Biochemist: Which surface of phosphatidylglycerophosphatase A, from an Acidobacteriota bacterium, does this antibody Fv cover? Numbering runs sequentially along each chain.

Target: MMTKARLAVALATWGGVGYFPVAPGTMGSLAAAAVGWLLVEYAGMPAWGFFPLALALFVPAAWSATETERANRAHDPGYVVIDEVVGQWFALAAIRPERWSDWLLAVLLFRLFDITKPPPIRRLEQLPAGWGVVADDAGAGLCAMMVLGAYRWLIASA

Starting antibody: VH: EVQLVQSGAEVKKPGESLKISCRGSGYDFGPPYIGWVRQMPGKGLEWMGIIHLIYLLTRYSPSFQGQVTISADKSINTAYLQWSSLKASDTAMYYCARVLGLKISPTYLPLYWGQGTLVTVSS VL: DIQMTQSPSSLSASVGDRVTITCRASQSVGISLNWYQQKPGKTPKLLIYAAYRLLSGVPSRFSGSGSGTDFTLTISSLQPEDFATYYCQQGLDPQYISFGQGTKVEIK

Predicted complex (target, then binder):
Amino acid sequence: MMTKARLAVALATWGGVGYFPVAPGTMGSLAAAAVGWLLVEYAGMPAWGFFPLALALFVPAAWSATETERANRAHDPGYVVIDEVVGQWFALAAIRPERWSDWLLAVLLFRLFDITKPPPIRRLEQLPAGWGVVADDAGAGLCAMMVLGAYRWLIASA
Amino acid sequence: EVQLVQSGAEVKKPGESLKISCRGSGYDFGPPYIGWVRQMPGKGLEWMGIIHLIYLLTRYSPSFQGQVTISADKSINTAYLQWSSLKASDTAMYYCARVLGLKISPTYLPLYWGQGTLVTVSS
Amino acid sequence: DIQMTQSPSSLSASVGDRVTITCRASQSVGISLNWYQQKPGKTPKLLIYAAYRLLSGVPSRFSGSGSGTDFTLTISSLQPEDFATYYCQQGLDPQYISFGQGTKVEIK
């Protein structure tokens, strides 16, 4: 049987991806996109399905991030990447899955917003424990989703 | 609860080899790093190097490069520090620690420490 | 390599005193500076990380400040259990971690 701690760490690291020695956040985003591609390609999930999927993952993500923060007694351990998965899946909700450039753009936009953390996203960091960690990534993902949606609208109109 | 248990004190002569151990318990998953710190009698703390427990990648402080070997056996959650030929100057207390990396201004820090292994090297 | 220099190297103080320890880095470490306490015969314990953040479970009388090259650990009201040696540690890169030489806080 998996212990509470094992479950929390398995979720927080996204199955160990967070342990990667270089750029674990980027690796988390890429792993999220890879799982997302499999869901679209082999399970037939529509792209908009990423929105409720990210929403459903939000609470477990916040819980696992909070447990890892508690275990380390310190804020925002580097191996926690489940917040990247939540954010990346929100960003993927606006893609057209047949267009590989949309996938790439969703990843790049999410990484940009997550790294630069514009003021509305930075305020979400004030939430306690793992909730702030996941909420700012979710905010970054939603910003990326809106930008990509606007981009798609513009090219369709042209 | 996280515990790091180090092997017992050692008394050795110059030229002998030694391998000391640091075993982790009470922690299912956590920071993937174990670091080693030397403290000579009456002196401060000196960083020796670090090993990544998943990928078994080692990095040595320049002062200790080539002086010691850091290794690990993940199957028993144990890290090792070893010398091929001890010197009297290696007499010190040696600590292992689980090292935590934080995202803020990237900060690496030894968080959970072992109890220390006293190594005495004398003729 | 980044050298960490602490001052003073030792000090004597009474219970209730305000104690200040400084640490200077040879080059900027941003806020990647941590503070440890070590009692004789015991392992070091982390107090402050990222210059000013208090580790969970550490008493609030401990505080840290500074950035760049100059950092300060303050004990607002010294307690009997606080007599120990204190170390600063920069942690920009896990390969090149370095510690200050230590500051011994003794009972007056």
């Amino acid at each position: 049987m998996m212990t509470k701690a094992r479950l929390a760490v398995a979720l927080a690291t996204w199955g160990g991806v967070g342990y990667f020695p270089v750029a674990p956040g980027t690796m988390g985003s890429l792993a999220a996109a890879a799982v997302g591609w499999l869901l679209v390609e082999y399970a037939g999930m529509p792209a908009w399905g990423f929105f409720p999927l990210a929403l459903a993952l939000f609470v477990p993500a916040a819980w696992s991030a909070t447990e890892t923060e508690r275990a380390n007694r310190a804020h925002d351990p580097g191996y926690v990447v489940i917040d990247e998965v939540v954010g990346q899946w929100f960003a993927l909700a606006a893609i057209r899955p047949e267009r590989w450039s949309d996938w790439l753009l969703a990843v790049l936009l999410f990484r940009l917003f997550d790294i630069t953390k514009p003021p509305p996203i930075r305020r979400l960091e004030q939430l306690p424990a793992g909730w702030g960690v996941v909420a700012d990534d979710a905010g970054a993902g939603l910003c990326a989703m809106m930008v990509l949606g606007a981009y798609r609208w513009l090219i369709a109109s042209a | 609860e996280v515990q790091l248990v180090q092997s017992g004190a050692e008394v050795k002569k110059p030229g002998e080899s030694l391998k000391i151990s640091c075993r982790g318990s009470g922690y299912d998953f956590g920071p993937p790093y174990i670091g080693w710190v030397r403290q000579m009698p009456g002196k401060g703390l000196e960083w020796m190097g670090i090993i990544h427990l998943i990928y078994l990648l080692t990095r040595y402080s320049p002062s200790f490069q080539g002086q010691v070997t850091i290794s690990a056996d993940k199957s028993i959650n144990t890290a090792y520090l070893q010398w091929s030929s001890l010197k009297a100057s290696d007499t010190a207390m040696y600590y292992c620690a689980r090292v935590l990396g934080l995202k803020i201004s990237p900060t690496y820090l030894p968080l959970y420490w072992g109890q220390g292994t006293l190594v005495t090297v004398s003729s | 390599d980044i050298q960490m220099t602490q001052s003073p190297s030792s000090l004597s103080a009474s219970v209730g005193d305000r104690v200040t320890i400084t640490c200077r880095a040879s080059q900027s470490v941003g806020i990647s500076l941590n503070w440890y306490q070590q009692k004789p015969g015991k392992t070091p314990k982390l107090l402050i990380y990222a210059a000013y953040r208090l580790l969970s479970g550490v008493p609030s009388r401990f505080s840290g400040s500074g950035s760049g090259t100059d950092f300060t650990l303050t004990i607002s009201s010294l307690q009997p259990e606080d007599f120990a040696t204190y170390y600063c540690q920069q942690g920009l890169d896990p390969q090149y971690i370095s510690f200050g030489q230590g500051t011994k806080v003794e009972i007056k």

Structural biologist: It covers the target's N-terminal helix, the patch from Y19 to P21, and a helix end and loop from A71 to about D83. All structures and binding effects here are inferred by computation, not observed.

Biochemist: Do heavy-chain P to I at position 31 and light-chain Y to H at position 49 together leave affinity intact?

Structural biologist: No, predicted affinity drops sharply. In the starting design, our reference, P31 rests against target Y79, while Y49 touches target A74 and hydrogen-bonds to the H75 backbone. The candidate has no reliable pose, and either substitution could be responsible.

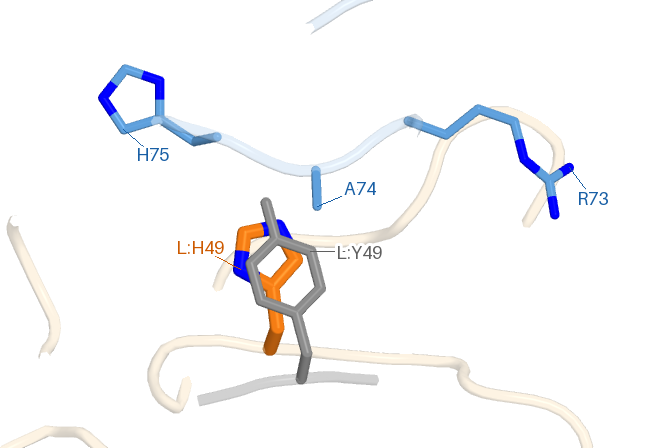
Light-chain Y to H at position 49 by target R73, A74 and H75, with the old side chain gray, the new orange and the target blue. Each close-up shows one of several predicted models, with close polar atoms joined by dashes; the discussion ignores those that don't recur across predictions.

Biochemist: My budget only covers improvements. Does heavy-chain Y to V at position 33 qualify?

Structural biologist: It doesn't; predicted binding falls steeply. Y33 only grazes target P21, so contacts don't explain the loss. The ring may support the antibody's own loops.

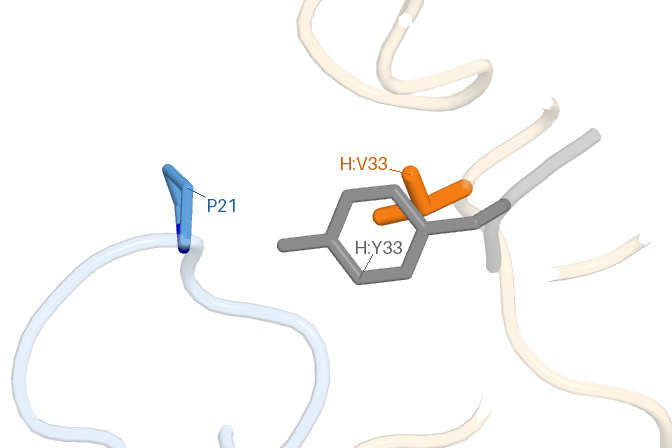
Heavy-chain Y to V at position 33, near target P21.

Biochemist: Is heavy-chain L to F at position 100 a downgrade from the reference?

Structural biologist: Yes, a large predicted downgrade. L100 fits against target N72 and Y79, and the candidate cannot be placed confidently. A rigid ring may be too bulky there.

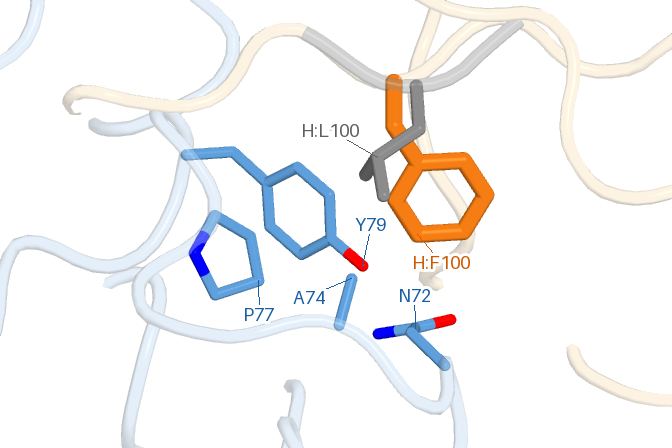
Heavy-chain L to F at position 100, with target N72, A74, P77 and Y79.

Biochemist: Does heavy-chain Y to M at position 55 reduce binding?

Structural biologist: Yes, modelled binding is greatly reduced. Y55 lies against target F20 and P21, whereas methionine yields no dependable pose. A flexible chain probably replaces ring-to-ring packing poorly.

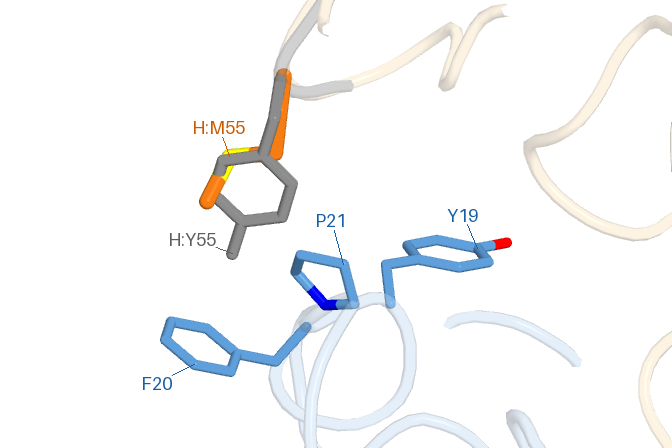
Heavy-chain Y to M at position 55, with target Y19, F20 and P21.

Biochemist: Should I prioritize heavy-chain Y to V at position 55?

Structural biologist: No, predicted binding falls, though less than with methionine. The pose is again uncertain. Valine is hydrophobic but presumably too short to cover target F20 and P21.

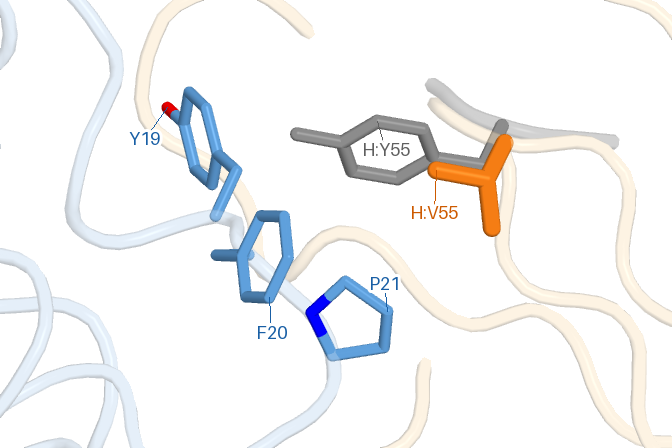
Heavy-chain Y to V at position 55, with target Y19, F20 and P21.

Biochemist: Does heavy-chain Y to W at position 55 preserve affinity?

Structural biologist: Yes, computed affinity is about the same. Tryptophan keeps the packing with target F20 and P21 and adds a hydrogen bond to the Y19 backbone. An aromatic face seems to be what matters. The reference keeps tyrosine.

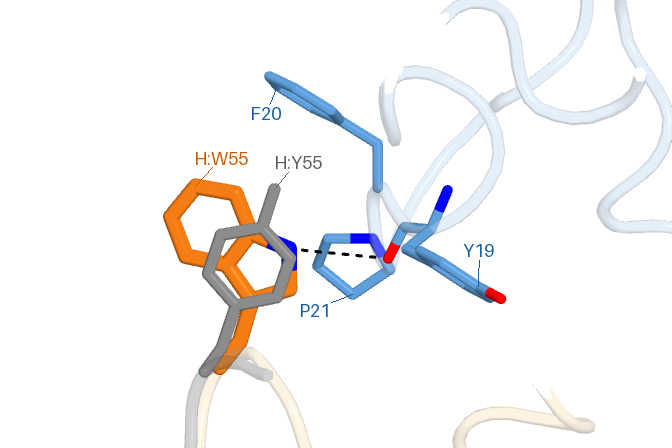
Heavy-chain Y to W at position 55, with target Y19, F20 and P21.

Biochemist: If I pay only for better binding, does heavy-chain G to L at position 30 qualify?

Structural biologist: It does; predicted binding rises, and this becomes the reference. Glycine's backbone hydrogen bond to target Y19 disappears and leucine only brushes that residue, but the heavy-chain F29 backbone gains a hydrogen bond to target Y79. The benefit may come from reshaping CDR-H1.

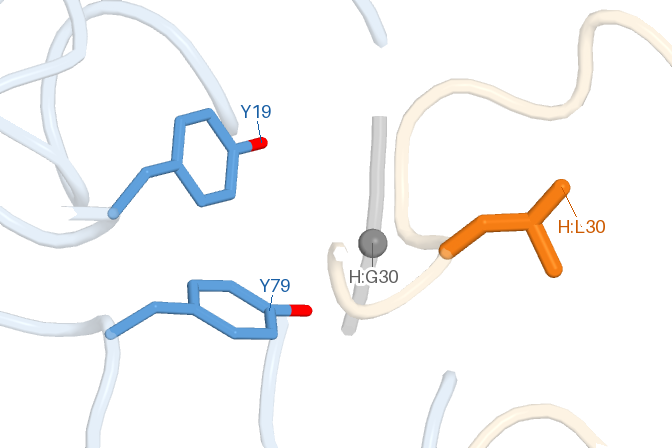
Heavy-chain G to L at position 30, with target Y19 and Y79.

Biochemist: Should we consider heavy-chain L to Y at position 102 a downgrade?

Structural biologist: Yes, a severe one in the predictions, with no trustworthy pose. L102 skims the target loop from A74 to G78, where there may be no room for tyrosine.

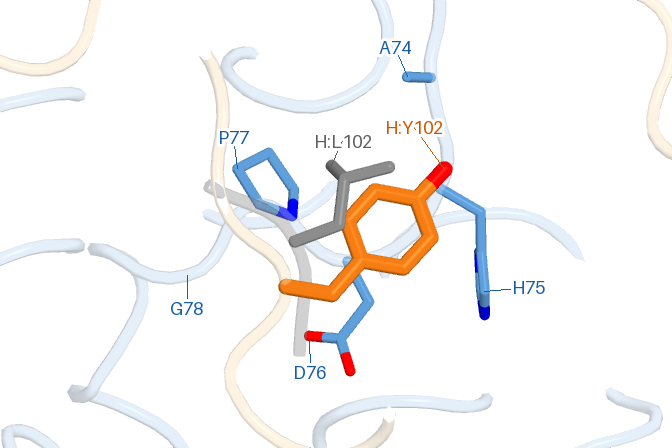
Heavy-chain L to Y at position 102, along target A74 to G78.

Biochemist: Do light-chain Y to R at position 49 and S to A at position 56 together reduce binding?

Structural biologist: Yes, predicted binding is far weaker. In the reference, Y49 engages target A74 and H75, and S56 lies against target R73, their backbones hydrogen-bonded. The candidate's placement is unresolved, and I cannot separate the two effects.

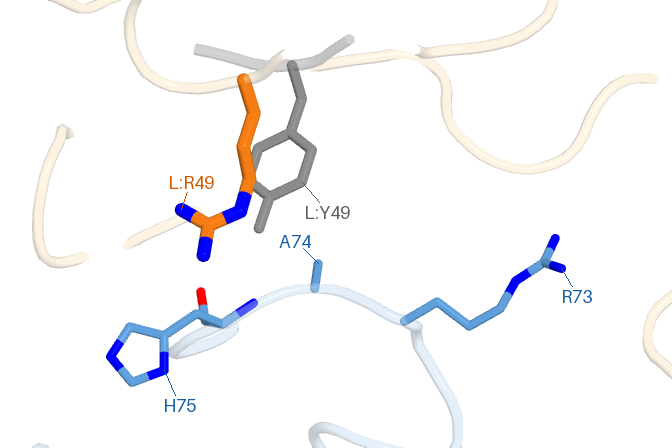
Light-chain Y to R at position 49, with target R73, A74 and H75.

Biochemist: Does heavy-chain Y to F at position 112 deserve priority?

Structural biologist: Yes, computed binding rises, making this the reference. Removing the hydroxyl trades a hydrogen bond to the target A71 backbone for packing against N72. The ring may settle better without that tether.

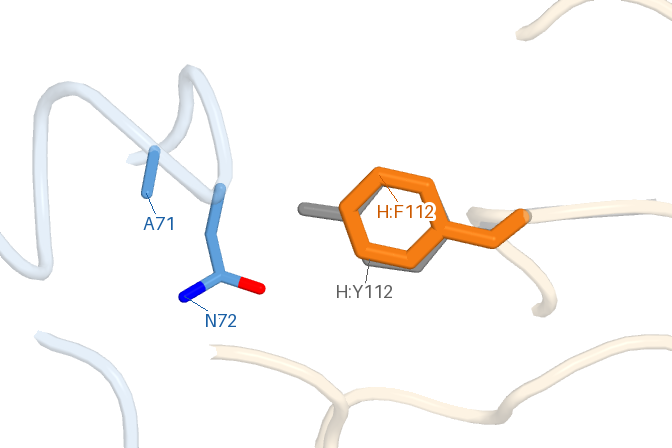
Heavy-chain Y to F at position 112, with target A71 and N72.

Biochemist: Is affinity intact after heavy-chain Y to K at position 33 plus Y to N at position 55?

Structural biologist: No, predicted affinity plunges, and no clear pose emerges. Two rings near target P21, one also contacting F20, give way to polar side chains. Both positions are sensitive individually, so either substitution may suffice.

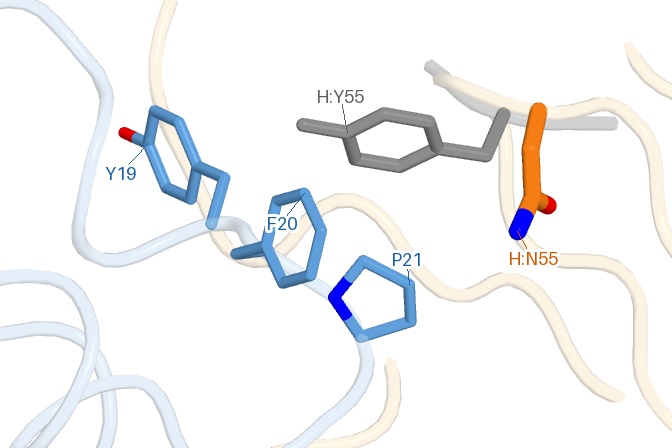
Heavy-chain Y to N at position 55, with target Y19, F20 and P21.

Biochemist: Does heavy-chain P to V at position 32 with L to N at position 100 earn a place in my budget?

Structural biologist: It doesn't; expected binding is far lower, with no convincing pose. P32 normally meets target Y19, and L100 meets target N72, P77 and Y79. Losing proline's rigidity, leucine's nonpolar surface or both could explain it.

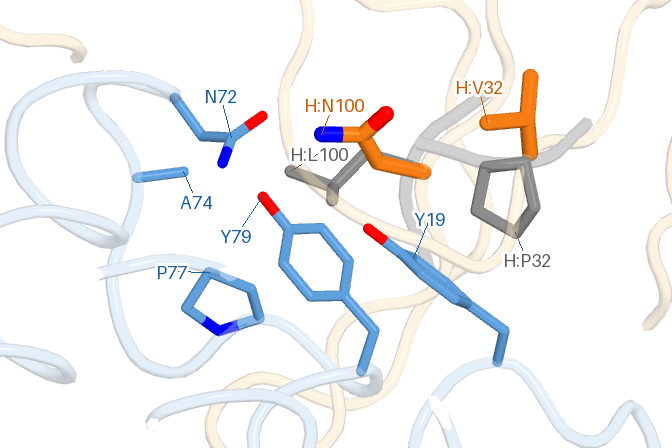
Heavy-chain P to V at position 32 and L to N at position 100, laid onto the earlier design's pose, with target Y19, N72, A74, P77 and Y79.

Biochemist: Would heavy-chain I to S at position 104 count as a downgrade?

Structural biologist: No, it is a predicted upgrade and the new reference. Isoleucine has no consistent target contact, whereas serine hydrogen-bonds to target D76 through both backbone and side chain. Heavy-chain L102 also gains packing against target A74. A small donor plausibly suits the aspartate.

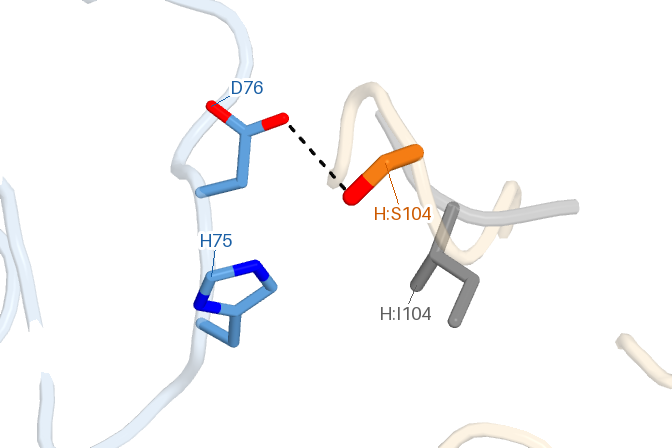
Heavy-chain I to S at position 104, with target H75 and D76.

Biochemist: Does heavy-chain L to V at position 111 weaken binding?

Structural biologist: Yes, by a wide predicted margin. Leucine presses against target N72, which the shorter valine scarcely reaches. Heavy-chain L102 loses its packing with target A74, light-chain S56 changes its hydrogen bonding to target R73, and light-chain R53 picks up target H75. That suggests a shift along the whole loop.

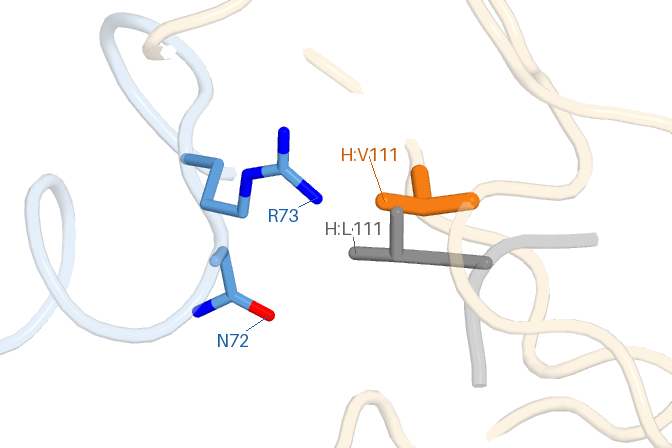
Heavy-chain L to V at position 111, with target N72 and R73.

Biochemist: Should I prioritize heavy-chain G to D at position 101?

Structural biologist: There is no particular reason to; modelled binding is essentially unchanged, so the reference stands. The backbone-to-backbone hydrogen bond with target G78, which needs no side chain, survives. Heavy-chain L100 loses packing with target Y79, while light-chain S56 gains a hydrogen bond to target R73.

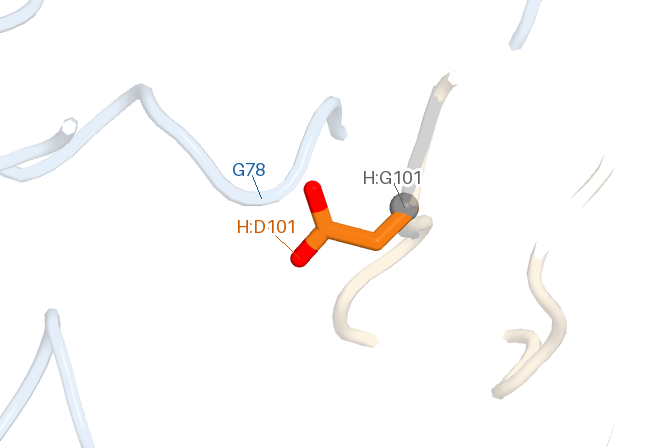
Heavy-chain G to D at position 101, with target G78.

Biochemist: Do heavy-chain I to A at position 34 and F to Y at position 112 leave affinity intact?

Structural biologist: Predicted affinity actually increases, and both are kept. The restored tyrosine hydrogen-bonds to target N72, where phenylalanine only packs. Position 34 has no steady target contact either way, so any effect is probably indirect. Neither substitution can take sole credit, especially as phenylalanine is favored in the earlier background.

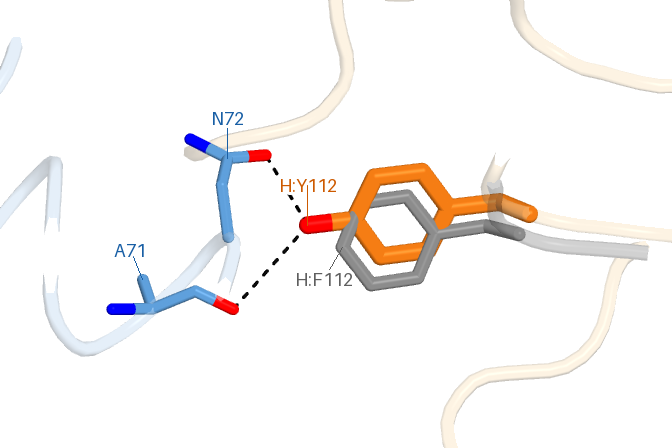
Heavy-chain F to Y at position 112, with target A71 and N72.

Biochemist: Which candidate is best overall?

Structural biologist: That one, with a confidently modelled interface and far better predicted binding than the start. It carries heavy-chain G to L at position 30, I to A at position 34 and I to S at position 104.

Final antibody: VH: EVQLVQSGAEVKKPGESLKISCRGSGYDFLPPYAGWVRQMPGKGLEWMGIIHLIYLLTRYSPSFQGQVTISADKSINTAYLQWSSLKASDTAMYYCARVLGLKSSPTYLPLYWGQGTLVTVSS VL: DIQMTQSPSSLSASVGDRVTITCRASQSVGISLNWYQQKPGKTPKLLIYAAYRLLSGVPSRFSGSGSGTDFTLTISSLQPEDFATYYCQQGLDPQYISFGQGTKVEIK

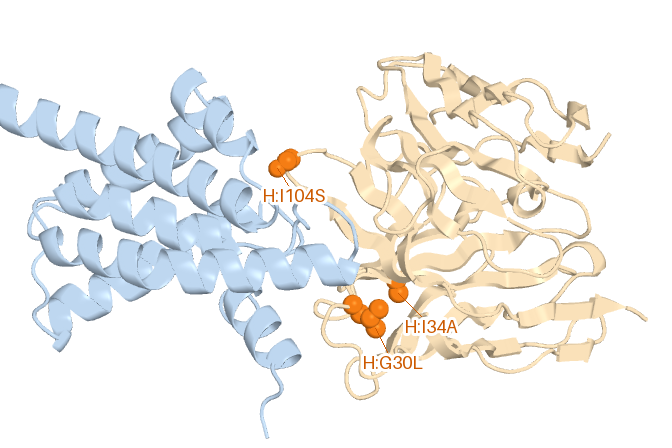
The final complex, with the target pale blue, the antibody pale orange and side chains that differ from the start as orange spheres.

Biochemist: What does this target want from a binder?

Structural biologist: The predictions favor an aromatic ring at heavy-chain 55 against target F20 and P21, and leucines at heavy-chain 100 and 111 against target N72. Near target D76 they favor a small donor, heavy-chain S104, beside heavy-chain K103, which forms salt bridges with target D76, D83 and E84. They prefer leucine to glycine at heavy-chain 30, while heavy-chain 112 takes F or Y depending on context.

They disfavor rings at heavy-chain 100 and 102, shortening heavy-chain 111, and removing the rings at heavy-chain 33 and 55. Keeping heavy-chain P31 and P32 and light-chain Y49 looks prudent, though that rests only on paired substitutions.